Side-chain swaps in a minibinder against a Phaeodactylibacter sorting domain protein

This site asks a binder to cover nonpolar side chains while accommodating nearby arginines and the polar backbone of an exposed loop. It belongs to the secretion system C-terminal sorting domain-containing protein of Phaeodactylibacter, and the binder is a three-helix protein of 66 residues. All structures and binding outcomes here are computed predictions, not measurements.

Target sequence: MKHTLPLLFLLLATFSLSASTGLENNIEPFPPYTVASTPADLKVYPNPAVDYISLTEAQGVTEITVFNLVGRAMKRFQLDYAKQQFYVGDLPKGMYLVQIKGSNDNVLTTQRLHKQ

Starting binder: DFLPVSEAKRFLVEILEENPDRMLEFMEQYIRKLQDARDEPGETGRERRAAGRELIAKYYLPFFNQ

In silico complex, binder last:
């Protein structure tokens, strides 16, 4: 099979939905591969997510923004001292980036989120 | 409201290289969102489309070029 059809061109032109595969249960242990630029205790969970996400540590966090893979903001949450769950159930299935900000608009971390 | 194009590109590359068994799936998600943003004006829009062409050539076209 040659990809001689203009599928690539058509994909660049228009389409809307994608299917996701590969569902992992919540990561039980702390995985060592997540050593990035963030405080070690700050994680977004559950991952995969269904309707809600939370933070393992919210101290110092003022804002959460959920971006799609091209970087468009899909949801934004302002944190106050009472809010611990953030609704994402209206997001299509797929991979997202969750940017977590602290005071003075400082980005603390950006983490991957698989939405089912 | 968007992440800087270079930052979004870096994260996508990391995701793809960490998940080679799902590269096609993630590239298809990316392409759909790239298409939704295809009419973005200005330098940022041009940058996003250029990044998209680069990533499609590197991570998507090989699945179809046999």
């Amino acid at each position: 099979m040659k990809h001689t059809l203009p599928l690539l061109f058509l994909l660049l032109a228009t389409f809307s939905l994608s299917a996701s595969t590969g569902l992992e249960n919540n990561i039980e242990p702390f995985p060592p591969y997540t050593v990035a630029s963030t405080p070690a205790d700050l994680k977004v969970y559950p991952n995969p997510a269904v309707d809600y996400i939370s933070l393992t540590e919210a101290q110092g966090v003022t804002e959460i923004t959920v971006f799609n893979l091209v970087g468009r903001a899909m949801k934004r949450f302002q944190l106050d001292y009472a809010k611990q769950q953030f609704y994402v159930g209206d997001l299509p299935k797929g991979m997202y980036l969750v940017q977590i900000k602290g005071s003075n608009d400082n980005v603390l971390t950006t983490q991957r989120l698989h939405k089912q | 409201d968007f992440l800087p194009v270079s930052e979004a590109k870096r994260f996508l590359v990391e995701i793809l290289e960490e998940n080679p068994d799902r590269m096609l799936e993630f590239m298809e998600q990316y392409i759909r969102k790239l298409q939704d943003a295809r009419d973005e004006p200005g330098e940022t829009g041009r940058e996003r489309r250029a990044a998209g062409r680069e990533l499609i050539a590197k991570y998507y076209l090989p699945f179809f070029n046999q």

Each round alters the working design, the best so far, and is compared with it. Swaps are always in the binder.

Round 1. Phenylalanine 11 to glutamine is assessed with isoleucine 31 to threonine; the predicted verdict is strongly detrimental, and both are dropped. Phe11 rests against target Leu97 and Thr110, whereas Ile31 has no steady partner on the target. The variant cannot be placed reliably. Lost nonpolar cover is a plausible cause, though neither swap is isolated.

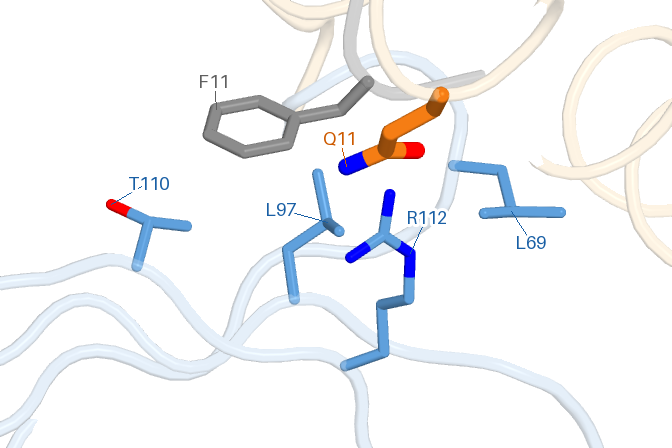
Phenylalanine 11 to glutamine, overlaid on the earlier pose, with the old side chain gray, the new one orange and target Leu69, Leu97, Thr110 and Arg112 blue. Each close-up shows one of several predicted models, with close polar atoms joined by dashes; the text goes by what most predictions agree on, which may be fewer bonds.

Round 2. The variant with glutamate 14 to leucine and glutamine 29 to methionine looks like a far worse binder in prediction and is discarded. Glu14 forms a salt bridge with target Arg112, and Gln29 hydrogen-bonds to the backbone of target Met95. Neither new side chain can do likewise, which may explain why no dependable binding mode emerges.

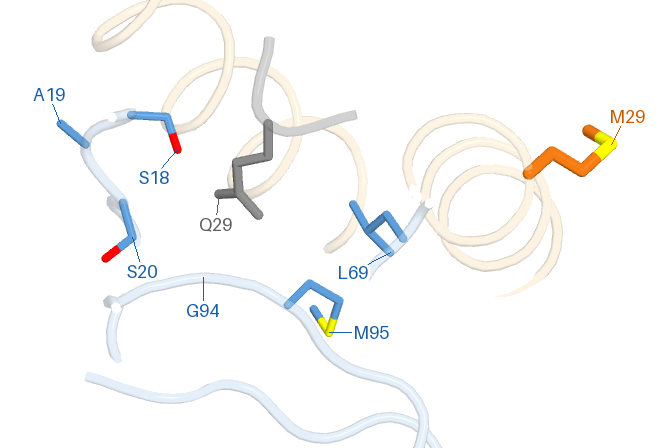
Glutamine 29 to methionine, overlaid on the earlier pose near target Leu69, Gly94 and Met95.

Round 3. Against the target, isoleucine 31 to glycine with alanine 37 to isoleucine makes for a far worse predicted binder, which is set aside. Neither original residue steadily touches the target, so contacts do not explain the variant's uncertain placement. Glycine may destabilize the second helix.

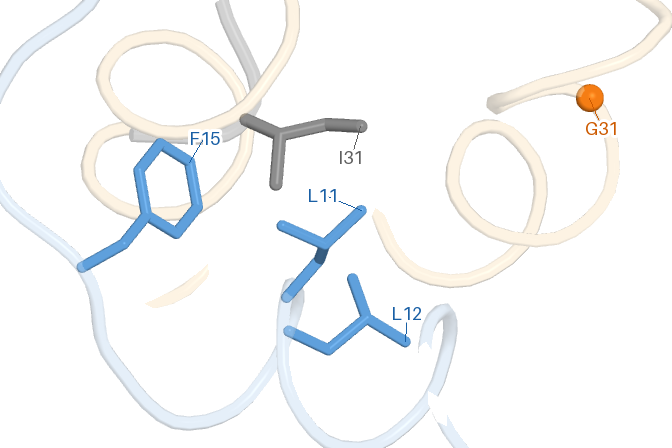
Isoleucine 31 to glycine, overlaid on the earlier pose near target Leu11, Leu12 and Phe15.

Round 4. Given aspartate 1 to tryptophan and arginine 32 to leucine, the binder is expected to bind much less readily, so neither stays. Asp1 pairs with target Arg76 and shares a backbone hydrogen bond with target Ala73; Arg32 makes no lasting target contact. The new complex is too uncertain to attribute the loss.

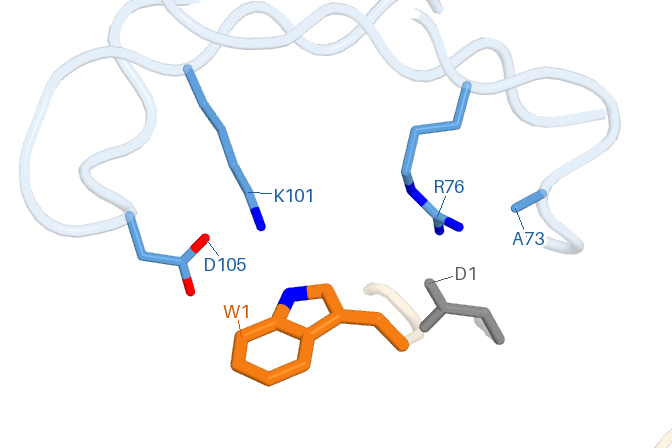
Aspartate 1 to tryptophan, overlaid on the earlier pose near target Ala73 and Arg76.

Round 5. Under aspartate 1 to tyrosine and glutamate 18 to aspartate, predicted affinity falls sharply, and the working design stands. The original acids pair with target Arg76 and Arg112, respectively. The variant has no reliable geometry; a bulky terminus or a shorter reach toward Arg112 could contribute.

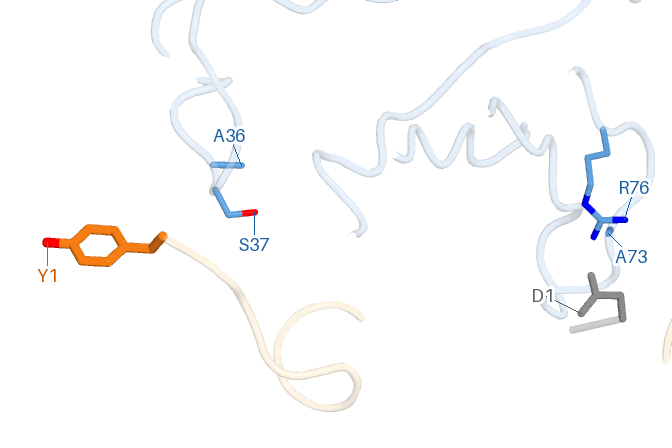
Aspartate 1 to tyrosine, overlaid on the earlier pose near target Ala73 and Arg76.

Round 6. The binder carrying phenylalanine 64 to tyrosine and asparagine 65 to tyrosine roughly matches the working design in modelled binding and is not adopted. Neither position engages the target steadily before or after, consistent with a C-terminus outside the interface.

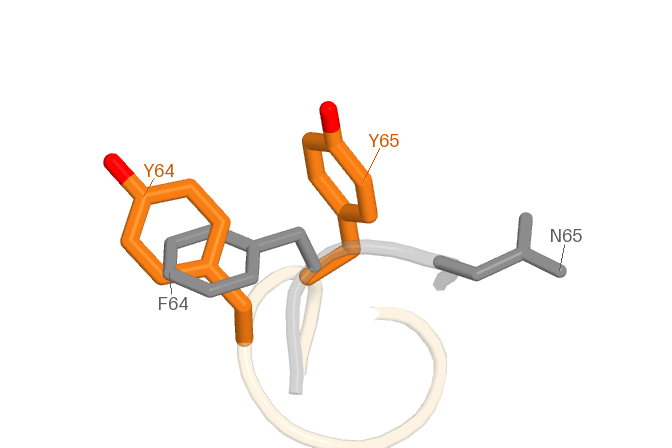
Phenylalanine 64 to tyrosine and asparagine 65 to tyrosine, with the old binder overlaid on the new pose and no target residue nearby.

Round 7. Leucine 3 to methionine is assessed with aspartate 36 to glutamate; the predicted verdict is strongly beneficial, and both are carried forward. Met3 keeps leucine's contacts with target Phe67 and Gly71, including the backbone hydrogen bond to Gly71, and also reaches target Leu97. Elsewhere, binder Arg22 gains a hydrogen bond to target His114. Position 36 has no steady target contact in either form, so methionine's longer, flexible chain is the likelier contributor, although it is not tested alone.

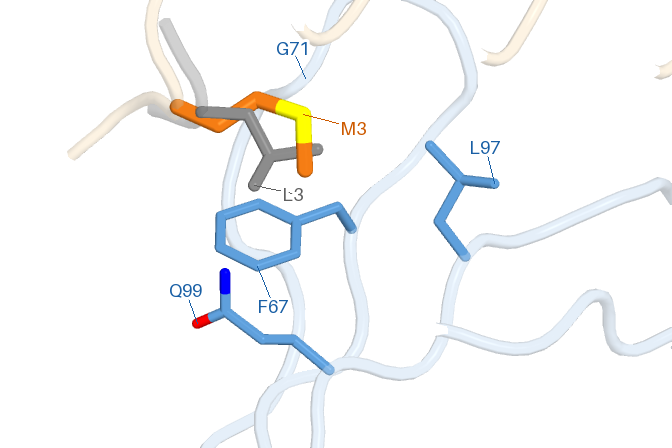
Leucine 3 to methionine beside target Phe67, Gly71, Leu97 and Gln99.

Round 8. The variant with phenylalanine 26 to isoleucine and arginine 48 to isoleucine looks like a better binder in prediction and becomes the working design. Phe26 lies against target Met95, and Arg48 hydrogen-bonds to the backbone of target Val70. The isoleucines only graze target Leu69 and Val70, respectively, and binder Arg22 loses its bond to target His114. These sparser contacts do not explain the gain.

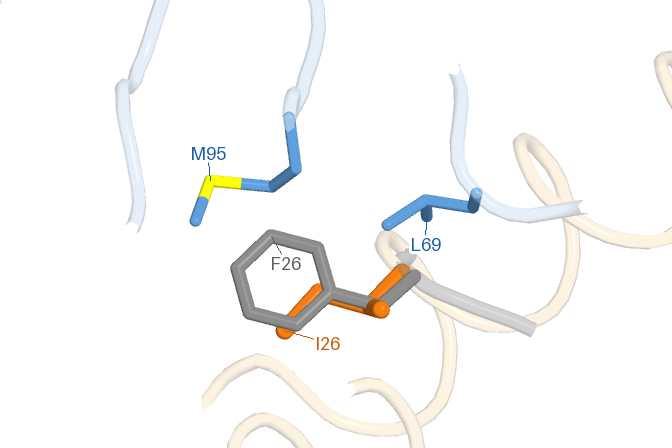
Phenylalanine 26 to isoleucine beside target Leu69 and Met95.

Round 9. Against the target, glutamate 18 to glycine makes for a worse predicted binder, so Glu18 stays. Its salt bridge to target Arg112 disappears, and binder Met3 loses touch with target Leu97. The charge pair probably matters, though glycine may also loosen the first helix.

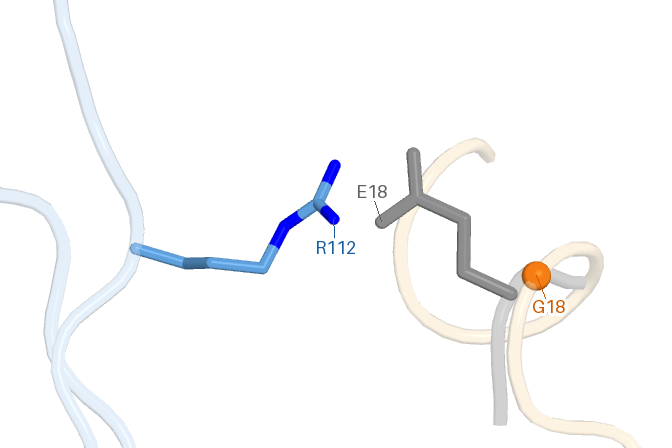
Glutamate 18 to glycine beside target Arg112.

Round 10. Given phenylalanine 2 to glutamate, the binder is expected to bind much less readily, and the swap is dropped. Phe2 covers target Gly71 and Arg72. Glu2 keeps only Arg72 of these and hydrogen-bonds to the backbone of target Ala73, while binder Asp1 trades its backbone bond with Ala73 for one to target Arg76. A flat ring apparently suits this loop better than an acid, despite the nearby arginines.

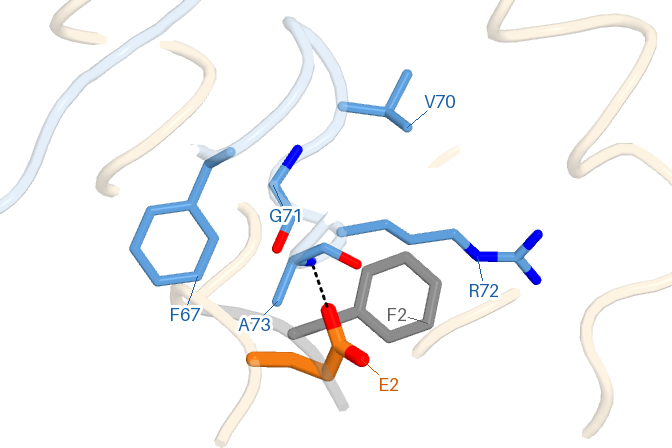
Phenylalanine 2 to glutamate beside target Gly71, Arg72 and Ala73.

Round 11. Under methionine 3 to serine and glutamate 36 to tyrosine, computed affinity drops steeply, and neither is kept. Met3 spans target Phe67, Gly71 and Leu97, while Glu36 at this stage just brushes target Arg72. Serine is probably too short and polar for that patch, but the variant's placement is uncertain and tyrosine may contribute.

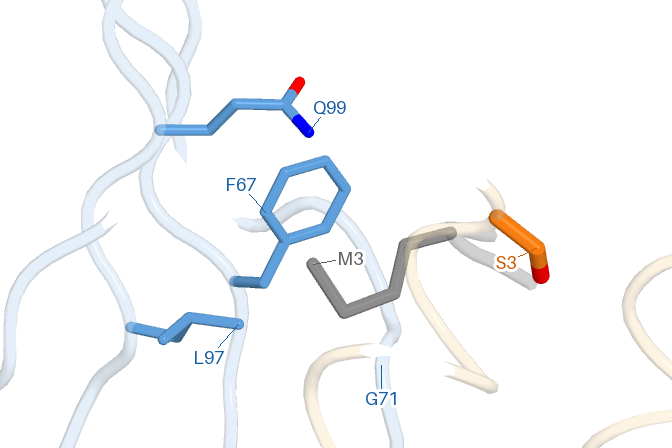
Methionine 3 to serine beside target Phe67, Gly71, Leu97 and Gln99.

Round 12. The binder carrying leucine 12 to phenylalanine and glutamine 29 to isoleucine underperforms the working design in modelled binding and is discarded. Phe12 retains contact with target Leu69, but Ile29 merely skims that residue and forfeits the bond to target Met95. The binder shifts, its Ile26 meeting Met95 and its Lys33 leaving target Asn68. Glutamine's amide may help position the second helix.

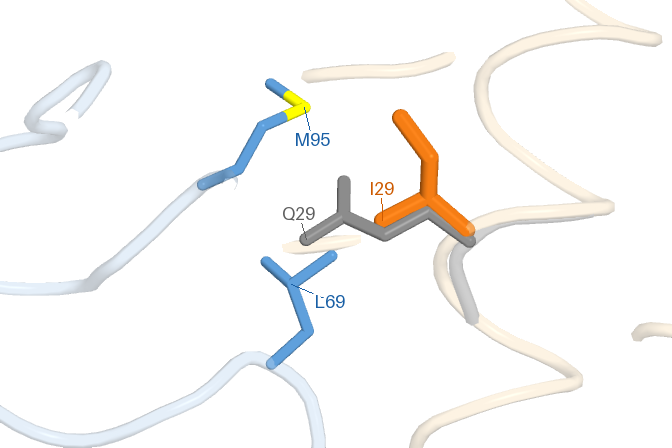
Glutamine 29 to isoleucine near target Leu69 and Met95, with the old binder overlaid on the new pose.

Round 13. Aspartate 1 to methionine is assessed with isoleucine 15 to lysine; the predicted verdict is strongly detrimental, and both are dropped. Asp1 pairs with target Arg76, and Ile15 leans on target Arg112. No trustworthy arrangement emerges, perhaps because lysine brings a like charge beside Arg112.

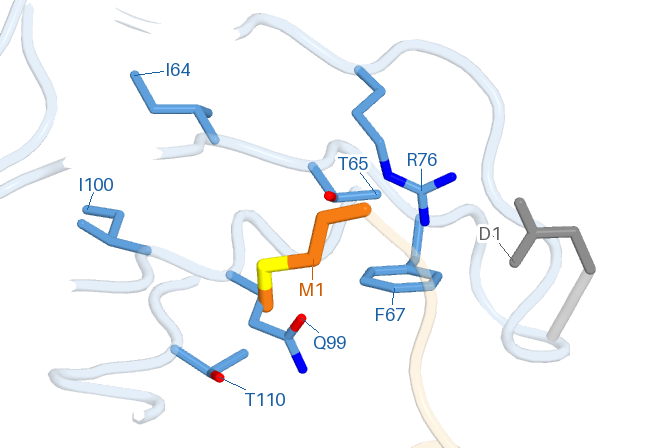
Aspartate 1 to methionine, overlaid on the earlier pose near target Phe67, Arg76 and Gln99.

Round 14. The variant with aspartate 1 to glutamine and leucine 12 to tryptophan looks like a far worse binder in prediction and is set aside. Its contacts cannot be assigned reliably. Glutamine removes the charge facing target Arg76, and tryptophan may be too large for leucine's place against target Leu69.

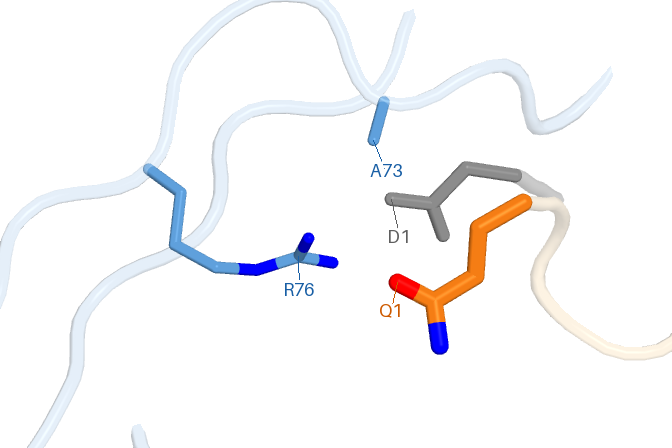
Aspartate 1 to glutamine, overlaid on the earlier pose near target Ala73 and Arg76.

Round 15. Against the target, methionine 3 to histidine with alanine 8 to serine makes for a far worse predicted binder, which is not retained. Met3 covers target Phe67 and Leu97, and Ala8 lightly meets target Leu69, Val70 and Gly71. Both swaps add polarity against a largely nonpolar surface, possibly explaining the poorly defined complex.

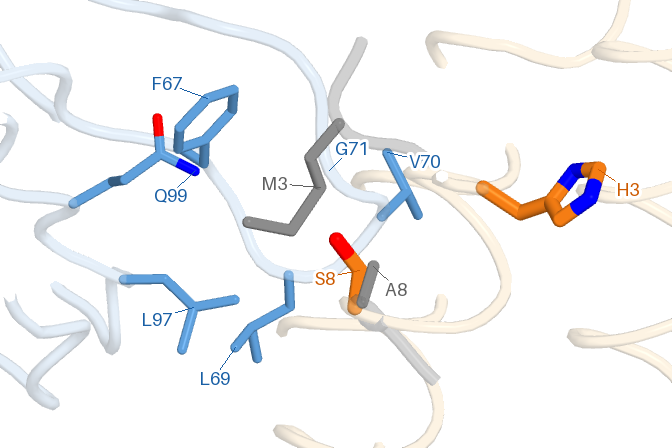
Methionine 3 to histidine and alanine 8 to serine, overlaid on the earlier pose near target Phe67, Leu69, Val70 and Leu97.

Round 16. Given glutamine 29 to leucine and tyrosine 30 to tryptophan, the binder is expected to bind much less readily, so neither stays. Trp30 sits on target Leu69 and Val70 as tyrosine does, but Leu29 loses the bond to target Met95. Binder Leu12 and Lys33 also part from target Leu69 and Asn68, respectively. The missing amide, the larger ring or both may be responsible.

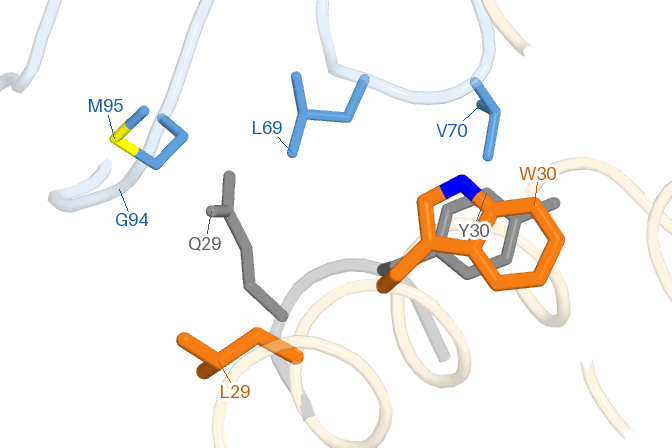
Glutamine 29 to leucine and tyrosine 30 to tryptophan beside target Leu69, Val70, Gly94 and Met95.

Round 17. Under aspartate 1 to glutamine alone, predicted affinity scarcely moves, and Asp1 stays. The backbone bond to target Ala73 survives while the salt bridge to target Arg76 goes, suggesting that this charge pair is dispensable. That points to Trp12 as the main liability in round 14.

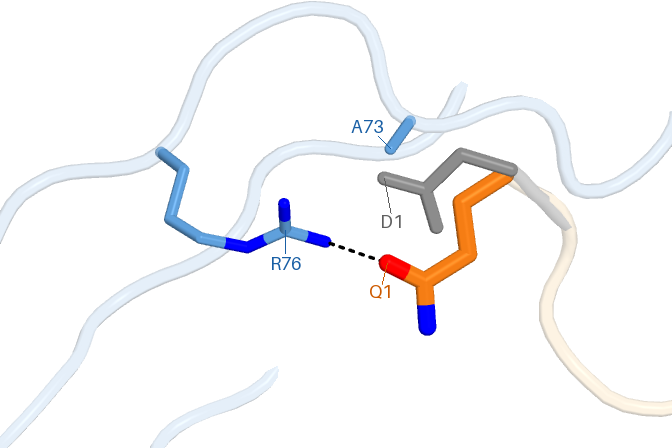
Aspartate 1 to glutamine beside target Ala73 and Arg76.

Round 18. The binder carrying lysine 33 to asparagine outperforms the working design in modelled binding and replaces it. Asn33 preserves contact with target Asn68 and Val70 and adds a hydrogen bond to the backbone of target Leu69. Binder Arg22 also regains its bond to target His114. The short amide seems well placed to satisfy the loop's exposed backbone.

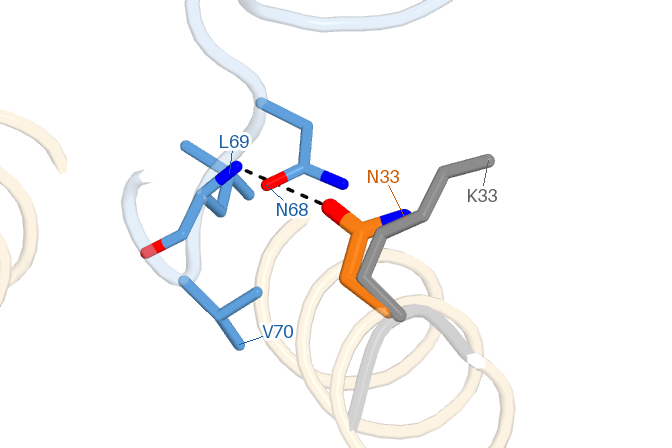
Lysine 33 to asparagine near target Asn68, Leu69 and Val70, with the old binder overlaid on the new pose.

The best design overall comes from round 18 and is predicted to bind far better than the start. It carries Met3, Ile26, Asn33, Glu36 and Ile48.

Final binder: DFMPVSEAKRFLVEILEENPDRMLEIMEQYIRNLQEARDEPGETGREIRAAGRELIAKYYLPFFNQ

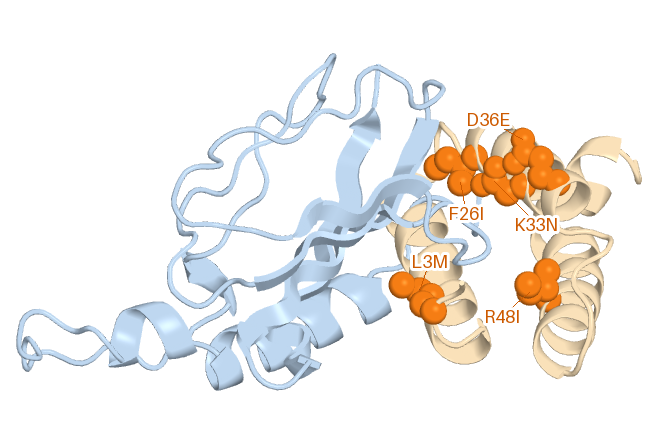
The final complex, with the target pale blue, the binder pale orange and side chains that differ from the start as orange spheres.

The predictions favor nonpolar cover at the center of this site: a ring at binder position 2 over target Gly71 and Arg72, and methionine at position 3 reaching target Phe67 and Leu97. Binder Phe11 extends this cover to target Thr110, while binder Leu12, Tyr30 and Leu34 enclose target Leu69 and Val70.

Around that center, they favor amides at binder positions 29 and 33 that bond to the target backbone, and binder Glu14 and Glu18 pairing with target Arg112 beside a nonpolar residue at binder position 15. Glutamine at binder position 1 and tyrosines at 64 and 65 appear tolerated. They disfavor glutamate at 2, glycine at 18 and, by inference, tryptophan at 12. With less certainty, because the evidence comes from paired swaps, they also disfavor polar residues at 3 and 11, a positive charge at 15, nonpolar replacements at 29 and loss of isoleucine at 31.